User: Which surface of the target does this antibody Fv cover? The target is a PDZ domain-containing protein from Pseudomonadota.

Target sequence: MLRFGSPARPARPWLGMYTSEAEQRLVVSGLAKGAPADSAGVQLGDVVLEIAGERVSGLADMLRKVWRLGSAGVEIPLTVARDTDVTRLTVRSANRSDFLKKPQLQ

Starting Fv: VH: EVQLVESGGGLVQPGGSLRLSCAASGFTFSSYFMSWVRQAPGKGLEWVSLITDGGSDTYYADSVKGRFTISRDNSKNTLYLQMNSLRAEDTAVYYCARELWSPGGDPNGVWGQGTLVTVSS VL: DIQMTQSPSSLSASVGDRVTITCQASQDIDKFLNWYQQKPGKAPKLLIYDATKLQTGVPSRFSGSGSGTDFTFTISSLQPEDIATYYCQQDHKTPETFGQGTKVEIK

A model of the two together, with the target as the first chain:
């Protein structure tokens, strides 16, 4: 997740998904409870393979590909390897600031 | 024009081996997941195997796991299926197919014409 | 594994009739459901992807609806060239699975 300190930029899509690199793979290491990725069925340990059909080579590359799809609220097609399966998911992205303001989301 | 052309089918005895090839043209082969799907005579479609666009991950139906190996050579735009320990129930037309993975990409569900594998003594 | 139950297994209809085929998944597959047409001796042809989206070049008489577990494929006005077997297929999770097929004939 990246932030701009500049005024008047469109909100970038946010997934509430944290990843780490292991053996050249991008692995989901954390999920904000109730955030877009969690709600879409992303699980801890998922290996992120593609965003919208394009291979990701690291965290920065993944974020660029997510941001390219639109602004907050845009649907993010996500392909993950999970255990012995590959799974397709649709993550409805959010505005991080709006999500963090909601009282029911701790 | 997007095309997939399978080859390598034929008659083989039970316990034998065969290698199928699928030549791709008209699209960026290295950007797509690829699959093999088979159809026994007079029967429905059965997914066999899938390989990721870079070839790093492979997935198999339980019916073929341990006997079949999917692979690809992106420099030659070619998909392969190595079939070992063949059984009569593997008799089918084998199709290679391009997977549908990007809503912003080309969703074209391209299949080859198929190649017949017959496993019989 | 996700089982796809397709109904009916066969049907006969007249030219111009509305044809409806259903497909039920054994678990939620979101929108990741495709419909294929296969004519004898030919490879399957994609008609509908992501449950509702018409593939380029496919006539508008074909449509799909549904999400989750219950999906419907419709031919609004059956034409003689629509004689074929139709398959639903989920590509939500491997192993990918197909319905058993629906053979459509003209009476």
């Amino acid at each position: 997740m990246l932030r701009f300190g500049s005024p008047a930029r469109p909100a970038r899509p946010w997934l509430g998904m944290y990843t780490s690199e292991a053996e050249q793979r991008l692995v989901v290491s954390g999920l904000a409870k109730g955030a877009p990725a969690d709600s879409a069925g992303v699980q801890l340990g998922d290996v992120v393979l593609e965003i919208a059909g394009e291979r990701v080579s690291g965290l920065a590359d993944m974020l660029r590909k997510v941001w390219r799809l639109g602004s907050a609220g845009v649907e993010i097609p996500l392909t993950v390897a999970r255990d012995t399966d590959v799974t397709r998911l649709t993550v409805r992205s959010a505005n991080r600031s709006d999500f963090l303001k909601k009282p029911q989301l701790q | 024009e997007v095309q997939l052309v399978e080859s390598g089918g034929g008659l083989v005895q039970p316990g034998g081996s065969l290698r199928l090839s699928c030549a791709a043209s008209g699209f960026t082969f290295s950007s797509y997941f690829m699959s093999w799907v088979r159809q026994a005579p007079g029967k429905g479609l059965e997914w066999v195997s899938l390989i990721t666009d870079g070839g790093s991950d492979t997935y198999y139906a339980d019916s073929v796991k341990g006997r079949f190996t999917i692979s690809r050579d992106n420099s030659k735009n070619t998909l392969y299926l190595q079939m070992n320990s063949l059984r009569a129930e593997d008799t089918a037309v084998y199709y290679c197919a391009r997977e549908l993975w990007s809503p912003g990409g080309d969703p074209n569900g391209v299949w080859g014409q198929g190649t017949l594998v017959t496993v019989s003594s | 594994d996700i089982q796809m139950t397709q109904s009916p297994s066969s049907l006969s209809a007249s030219v111009g009739d509305r044809v409806t085929i259903t497909c039920q998944a054994s678990q939620d597959i979101d929108k990741f459901l495709n419909w294929y047409q296969q004519k004898p001796g030919k490879a399957p042809k994609l008609l509908i992807y992501d449950a509702t989206k018409l593939q380029t070049g496919v006539p508008s008489r074909f449509s799909g609806s549904g999400s989750g577990t219950d999906f419907t494929f419709t031919i609004s006005s059956l034409q003689p060239e629509d004689i074929a077997t139709y398959y639903c297929q989920q590509d939500h999770k491997t192993p990918e699975t197909f319905g058993q097929g629906t053979k459509v004939e003209i009476k």

Expert: It covers a face of strands and adjoining loops, rich in charged side chains. The heavy chain (HC) meets target Arg25, Glu50 and Arg55, while the light chain (LC) pairs with the backbone of target Val86 and Arg88. Numbering runs sequentially along each chain. Structures and outcomes alike come from computation, not measurement.

User: With the starting design as the reference, how does binding change for LC F32V?

Expert: Predicted binding deteriorates sharply. LC Phe32, in CDR-L1, rests against target Arg88 and Leu89. The mutant cannot be placed reliably on the target, so its contacts are unknown, but valine may be too short to cover that patch. The edit is dropped.

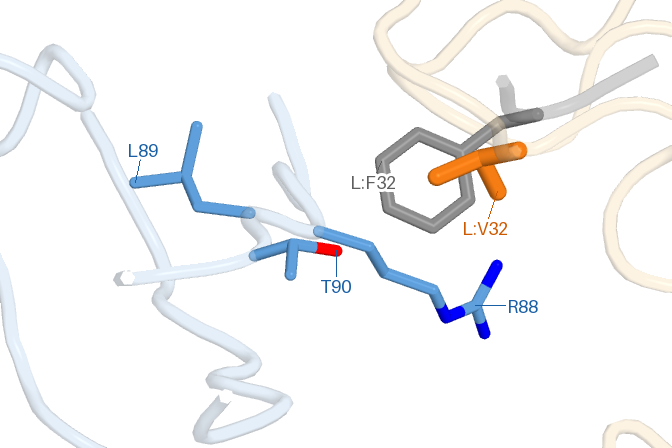
LC F32V is shown with the old side chain gray, the new one orange, and target Arg88, Leu89 and Thr90 blue. Dashes in these pictures mark polar contacts in a single prediction; the text counts only contacts that most of the models share.

User: Would HC G54L hurt how the binder sticks?

Expert: No, it is predicted to help. HC Gly54, in CDR-H2, only grazes target Arg55, whereas leucine lies against it. Arginine has a hydrocarbon stem that a nonpolar neighbour can cover, which may explain the gain. HC Phe33 also trades target Thr79 for Leu49, and LC Thr94 loses its packing against target Val86. This mutant becomes the reference.

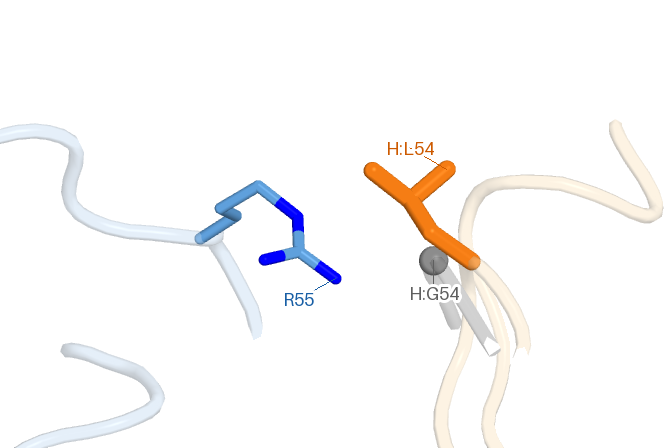
HC G54L is shown beside target Arg55.

User: If HC D57F + LC D91S were built, would it beat the reference?

Expert: Most likely yes, by the predictions. HC Asp57, in CDR-H2, gives up a salt bridge to target Arg25, but phenylalanine nestles against Arg25, Val47, Leu49 and Ala81, a largely hydrophobic patch. In CDR-L3, LC Asp91 hardly reaches target Arg88 in the reference, while serine hydrogen-bonds to it. Burying the patch plausibly helps, though neither edit is tested alone. Both carry forward.

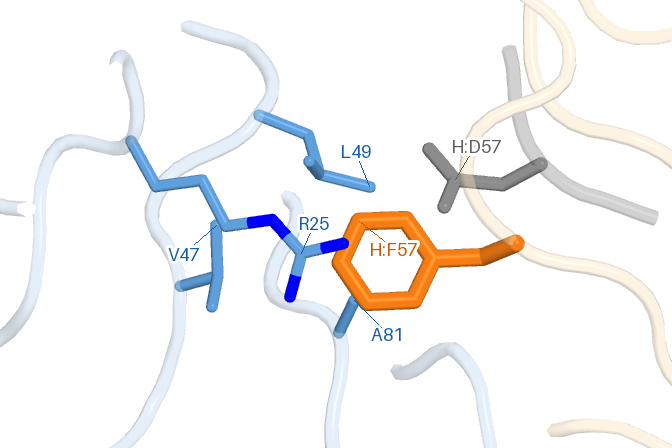
HC D57F is shown with target Arg25, Val47, Leu49 and Ala81.

User: Should HC L54F bind worse than the reference?

Expert: No, it is expected to bind about as well. The ring leans on target Arg55 just as leucine does, so extra bulk seems to add nothing. Leucine stays.

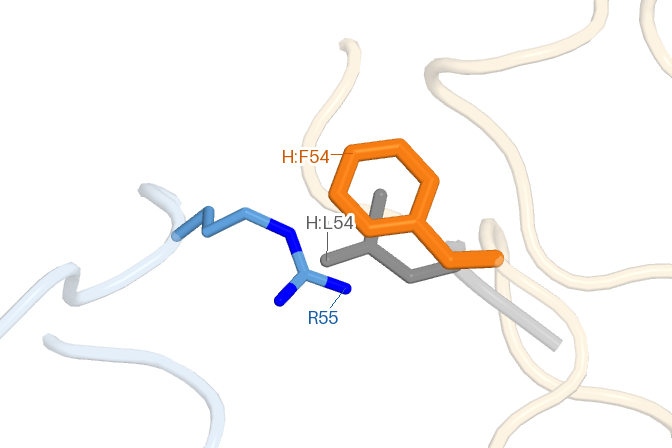
HC L54F is shown next to target Arg55.

User: Which way does affinity move with LC D30S + LC F32W?

Expert: Predicted affinity stays put. In CDR-L1, serine keeps the aspartate's hydrogen bond to target Thr90. Tryptophan still covers target Arg88 and Leu89, reaches Pro77, and hydrogen-bonds to Thr90 and the Arg88 backbone. A larger ring apparently fits, but the added contacts bring no clear advantage, and neither edit is kept.

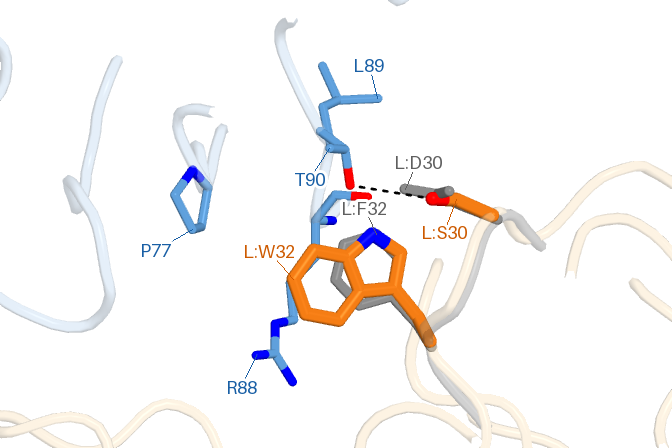
LC D30S + LC F32W is shown with target Pro77, Arg88, Leu89 and Thr90.

User: For LC D30L + LC F32Q, what is the direction of any change?

Expert: Modelled binding deteriorates greatly. Leucine cannot make the aspartate's hydrogen bond to target Thr90. Glutamine touches target Arg88 and bonds to its backbone, but leaves Leu89, and LC Lys31 loses its salt bridge to target Glu75. Lost hydrophobic cover is a plausible cause, though either edit could contribute. The reference stands.

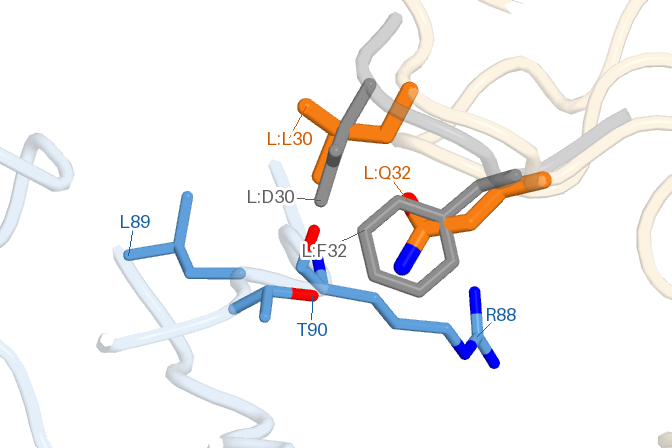
LC D30L + LC F32Q is shown with target Arg88, Leu89 and Thr90.

User: Would HC F33Y hurt binding?

Expert: No, the prediction shows no real effect. HC Phe33, in CDR-H1, sits against target Leu49, Glu50 and Thr79. Tyrosine exchanges that packing for a hydrogen bond to Glu50, perhaps an even trade. Phenylalanine stays.

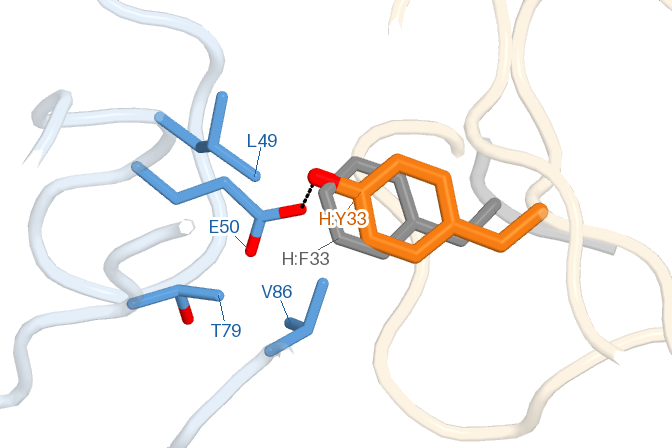
HC F33Y is shown with target Leu49, Glu50, Thr79 and Val86.

User: Assuming HC Y59F were built, would it outdo the reference?

Expert: Probably not; they are predicted to be even. HC Tyr59, in CDR-H2, lies along target Thr84, Asp85 and Val86 and hydrogen-bonds to the backbone of Arg82 and Asp85. Phenylalanine keeps only the packing, suggesting that the hydroxyl is dispensable. The edit is not kept.

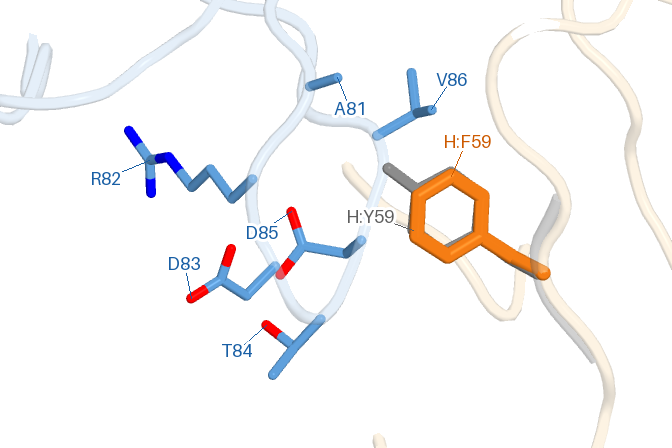
HC Y59F is shown with the target stretch from Ala81 to Val86.

User: In deciding what to keep, should we expect HC F33R to bind worse?

Expert: No, computed binding is about the same. Arginine replaces the ring's contacts with a salt bridge to target Glu50 and packing against Val86. It also comes near target Arg88, where repulsion may offset the new pairing. The reference is unchanged.

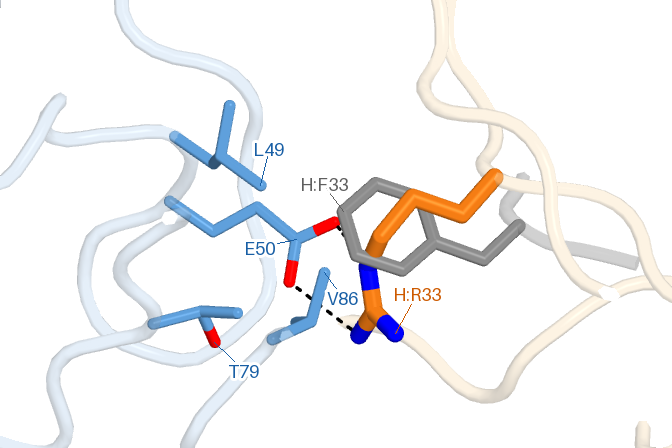
HC F33R is shown among target Leu49, Glu50, Thr79 and Val86.

User: Where does affinity go with HC S31A + LC F32I?

Expert: Essentially nowhere, in the prediction. HC position 31, in CDR-H1, only skims the target with either residue. Isoleucine keeps the phenylalanine's contact with target Arg88 but not Leu89. Target Arg88 also changes partners, losing its salt bridge to LC Asp50 and gaining others with HC Glu99 and LC Glu96. That may compensate, although the contacts do not fully explain why isoleucine is tolerated here when valine is so costly in the starting design. Neither edit carries forward.

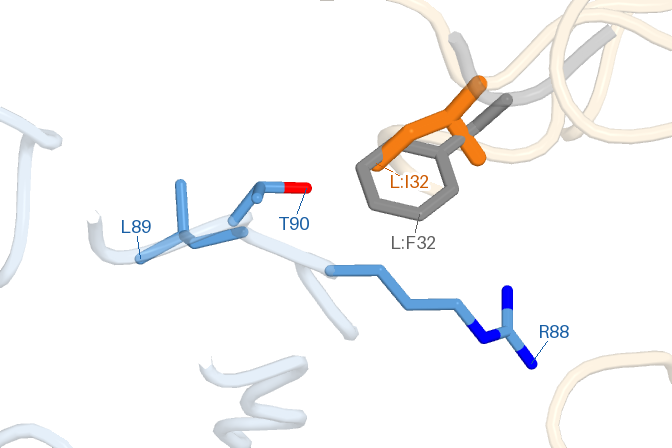
LC F32I is shown with target Arg88, Leu89 and Thr90.

User: For HC P103G, how does binding change, if at all?

Expert: Predicted binding improves. HC Pro103, in CDR-H3, rests on target Ala52. Glycine instead hydrogen-bonds through its backbone to target Glu50 and the backbone of Gly53, and HC Gly104 pairs with target Gly53 too. Removing proline frees an amide hydrogen and loosens the loop, which probably lets it settle against the target. This mutant becomes the reference.

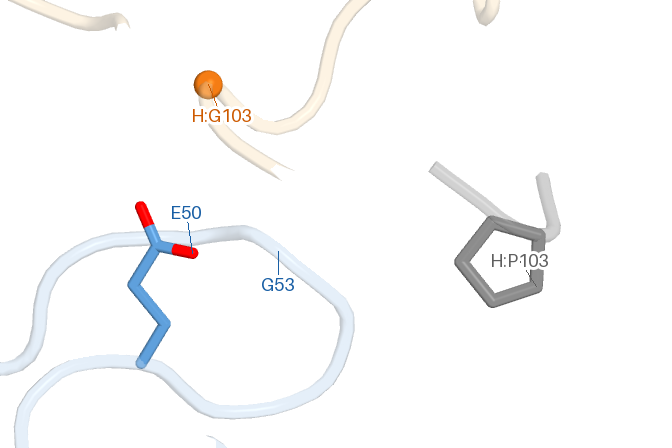
HC P103G is shown near target Glu50 and Gly53, with the old binder laid onto the new pose.

User: Would HC S31A alone hurt how the binder sticks?

Expert: No, little effect is expected. Serine and alanine both merely brush target Glu50 and Arg55, so there seems little to gain or lose. Serine stays.

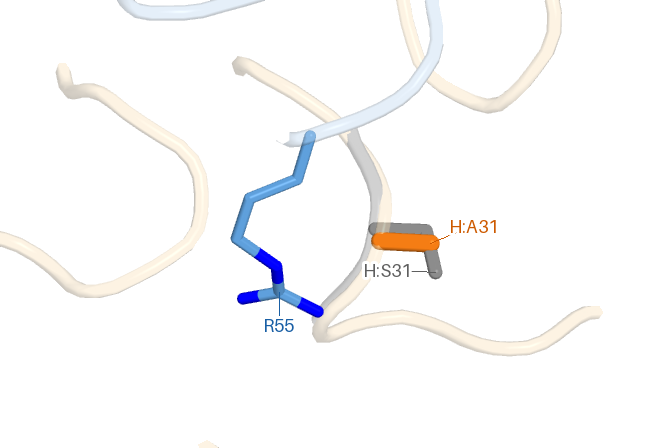
HC S31A is shown near target Arg55.

User: If HC G103A + LC T94I were built, would it beat the reference?

Expert: Probably not; it is predicted to fall far short. Alanine keeps the backbone bond to target Gly53 but loses the one to Glu50. In CDR-L3, isoleucine retains backbone pairing with target Val86 and presses against Asp85 and Val86, yet lacks the threonine hydroxyl that bonds to the Val86 backbone. Either lost bond could matter, and the edits cannot be separated. Both are dropped.

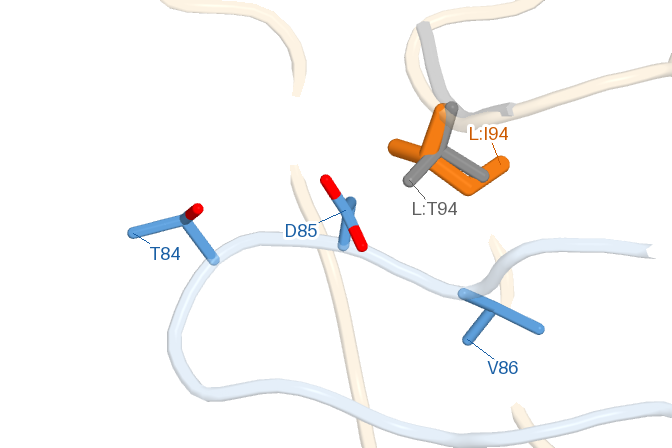
LC T94I is shown with target Thr84, Asp85 and Val86.

User: Should LC D30A bind worse than the reference?

Expert: No, it is modelled as about equal. Alanine gives up the hydrogen bond to target Thr90 and makes no lasting contact, and the salt bridge from LC Lys31 to target Glu75 also goes. Both seem dispensable, which points toward glutamine as the problem in LC D30L + LC F32Q without proving it. Aspartate stays.

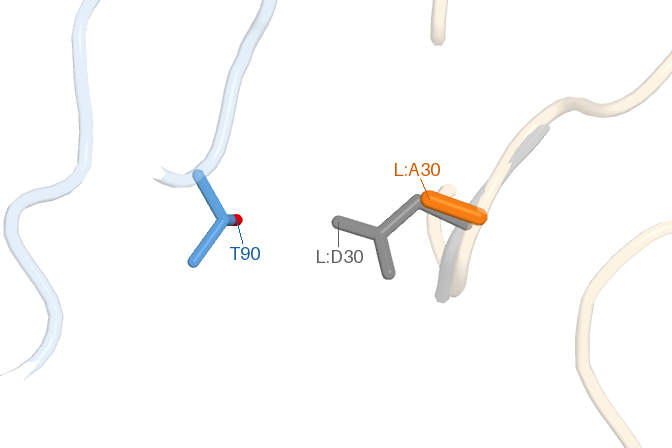
LC D30A is shown beside target Thr90.

User: Which direction does affinity move with HC L54R?

Expert: Predicted affinity holds steady. Arginine lies against target Arg55 as leucine does, despite the like charges, while HC Ser30 loses its backbone bond to that residue. Leucine, phenylalanine and arginine fare alike, so reaching target Arg55 may matter more than the exact chemistry. Leucine is retained.

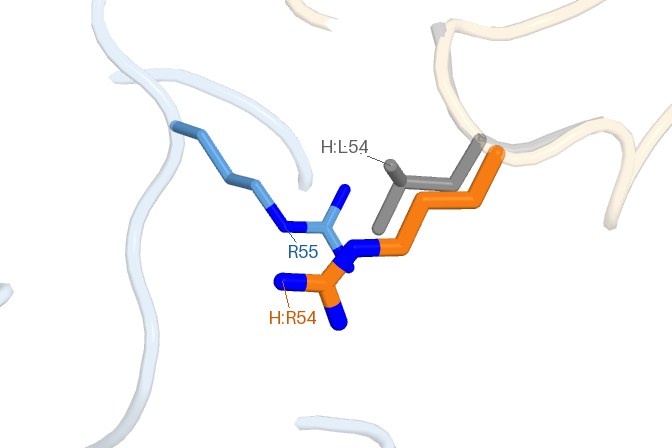
HC L54R is shown alongside target Arg55.

User: Which design comes out best overall?

Expert: The one carrying HC G54L + HC D57F + HC P103G + LC D91S. It is predicted to bind far better than the start, with a confidently modelled interface.

Final Fv: VH: EVQLVESGGGLVQPGGSLRLSCAASGFTFSSYFMSWVRQAPGKGLEWVSLITDLGSFTYYADSVKGRFTISRDNSKNTLYLQMNSLRAEDTAVYYCARELWSGGGDPNGVWGQGTLVTVSS VL: DIQMTQSPSSLSASVGDRVTITCQASQDIDKFLNWYQQKPGKAPKLLIYDATKLQTGVPSRFSGSGSGTDFTFTISSLQPEDIATYYCQQSHKTPETFGQGTKVEIK

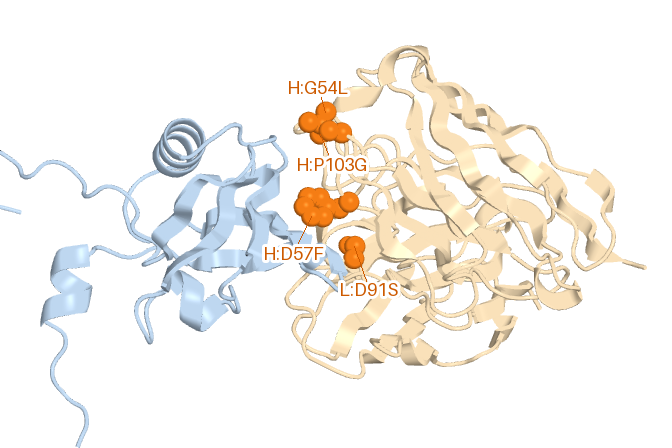
The whole final complex is shown with the target pale blue, the binder pale orange, and side chains that differ from the start as orange spheres.

User: What does this target want from a binder?

Expert: On the heavy chain, the predictions favor a side chain at 54 long enough to lie against target Arg55, and glycine at 103, whose backbone meets target Glu50 and Gly53. They also favor HC Phe57 over the target's Val47, Leu49 and Ala81 patch together with LC Ser91 beside target Arg88, a benefit seen only as a pair. HC 59 works with either tyrosine or phenylalanine, and HC 33 accepts phenylalanine, tyrosine or arginine beside target Glu50.

On the light chain, they favor a sizeable hydrophobic residue at 32 against target Arg88: phenylalanine, or tryptophan or isoleucine in the pairings tried. LC His92 and LC Thr94 hold the target strand through its backbone, whereas LC 30 and HC 31 tolerate alanine.

The predictions argue against valine at LC 32, against LC D30L + LC F32Q, and against HC G103A + LC T94I. An added hydrogen bond or salt bridge does not by itself ensure better predicted binding.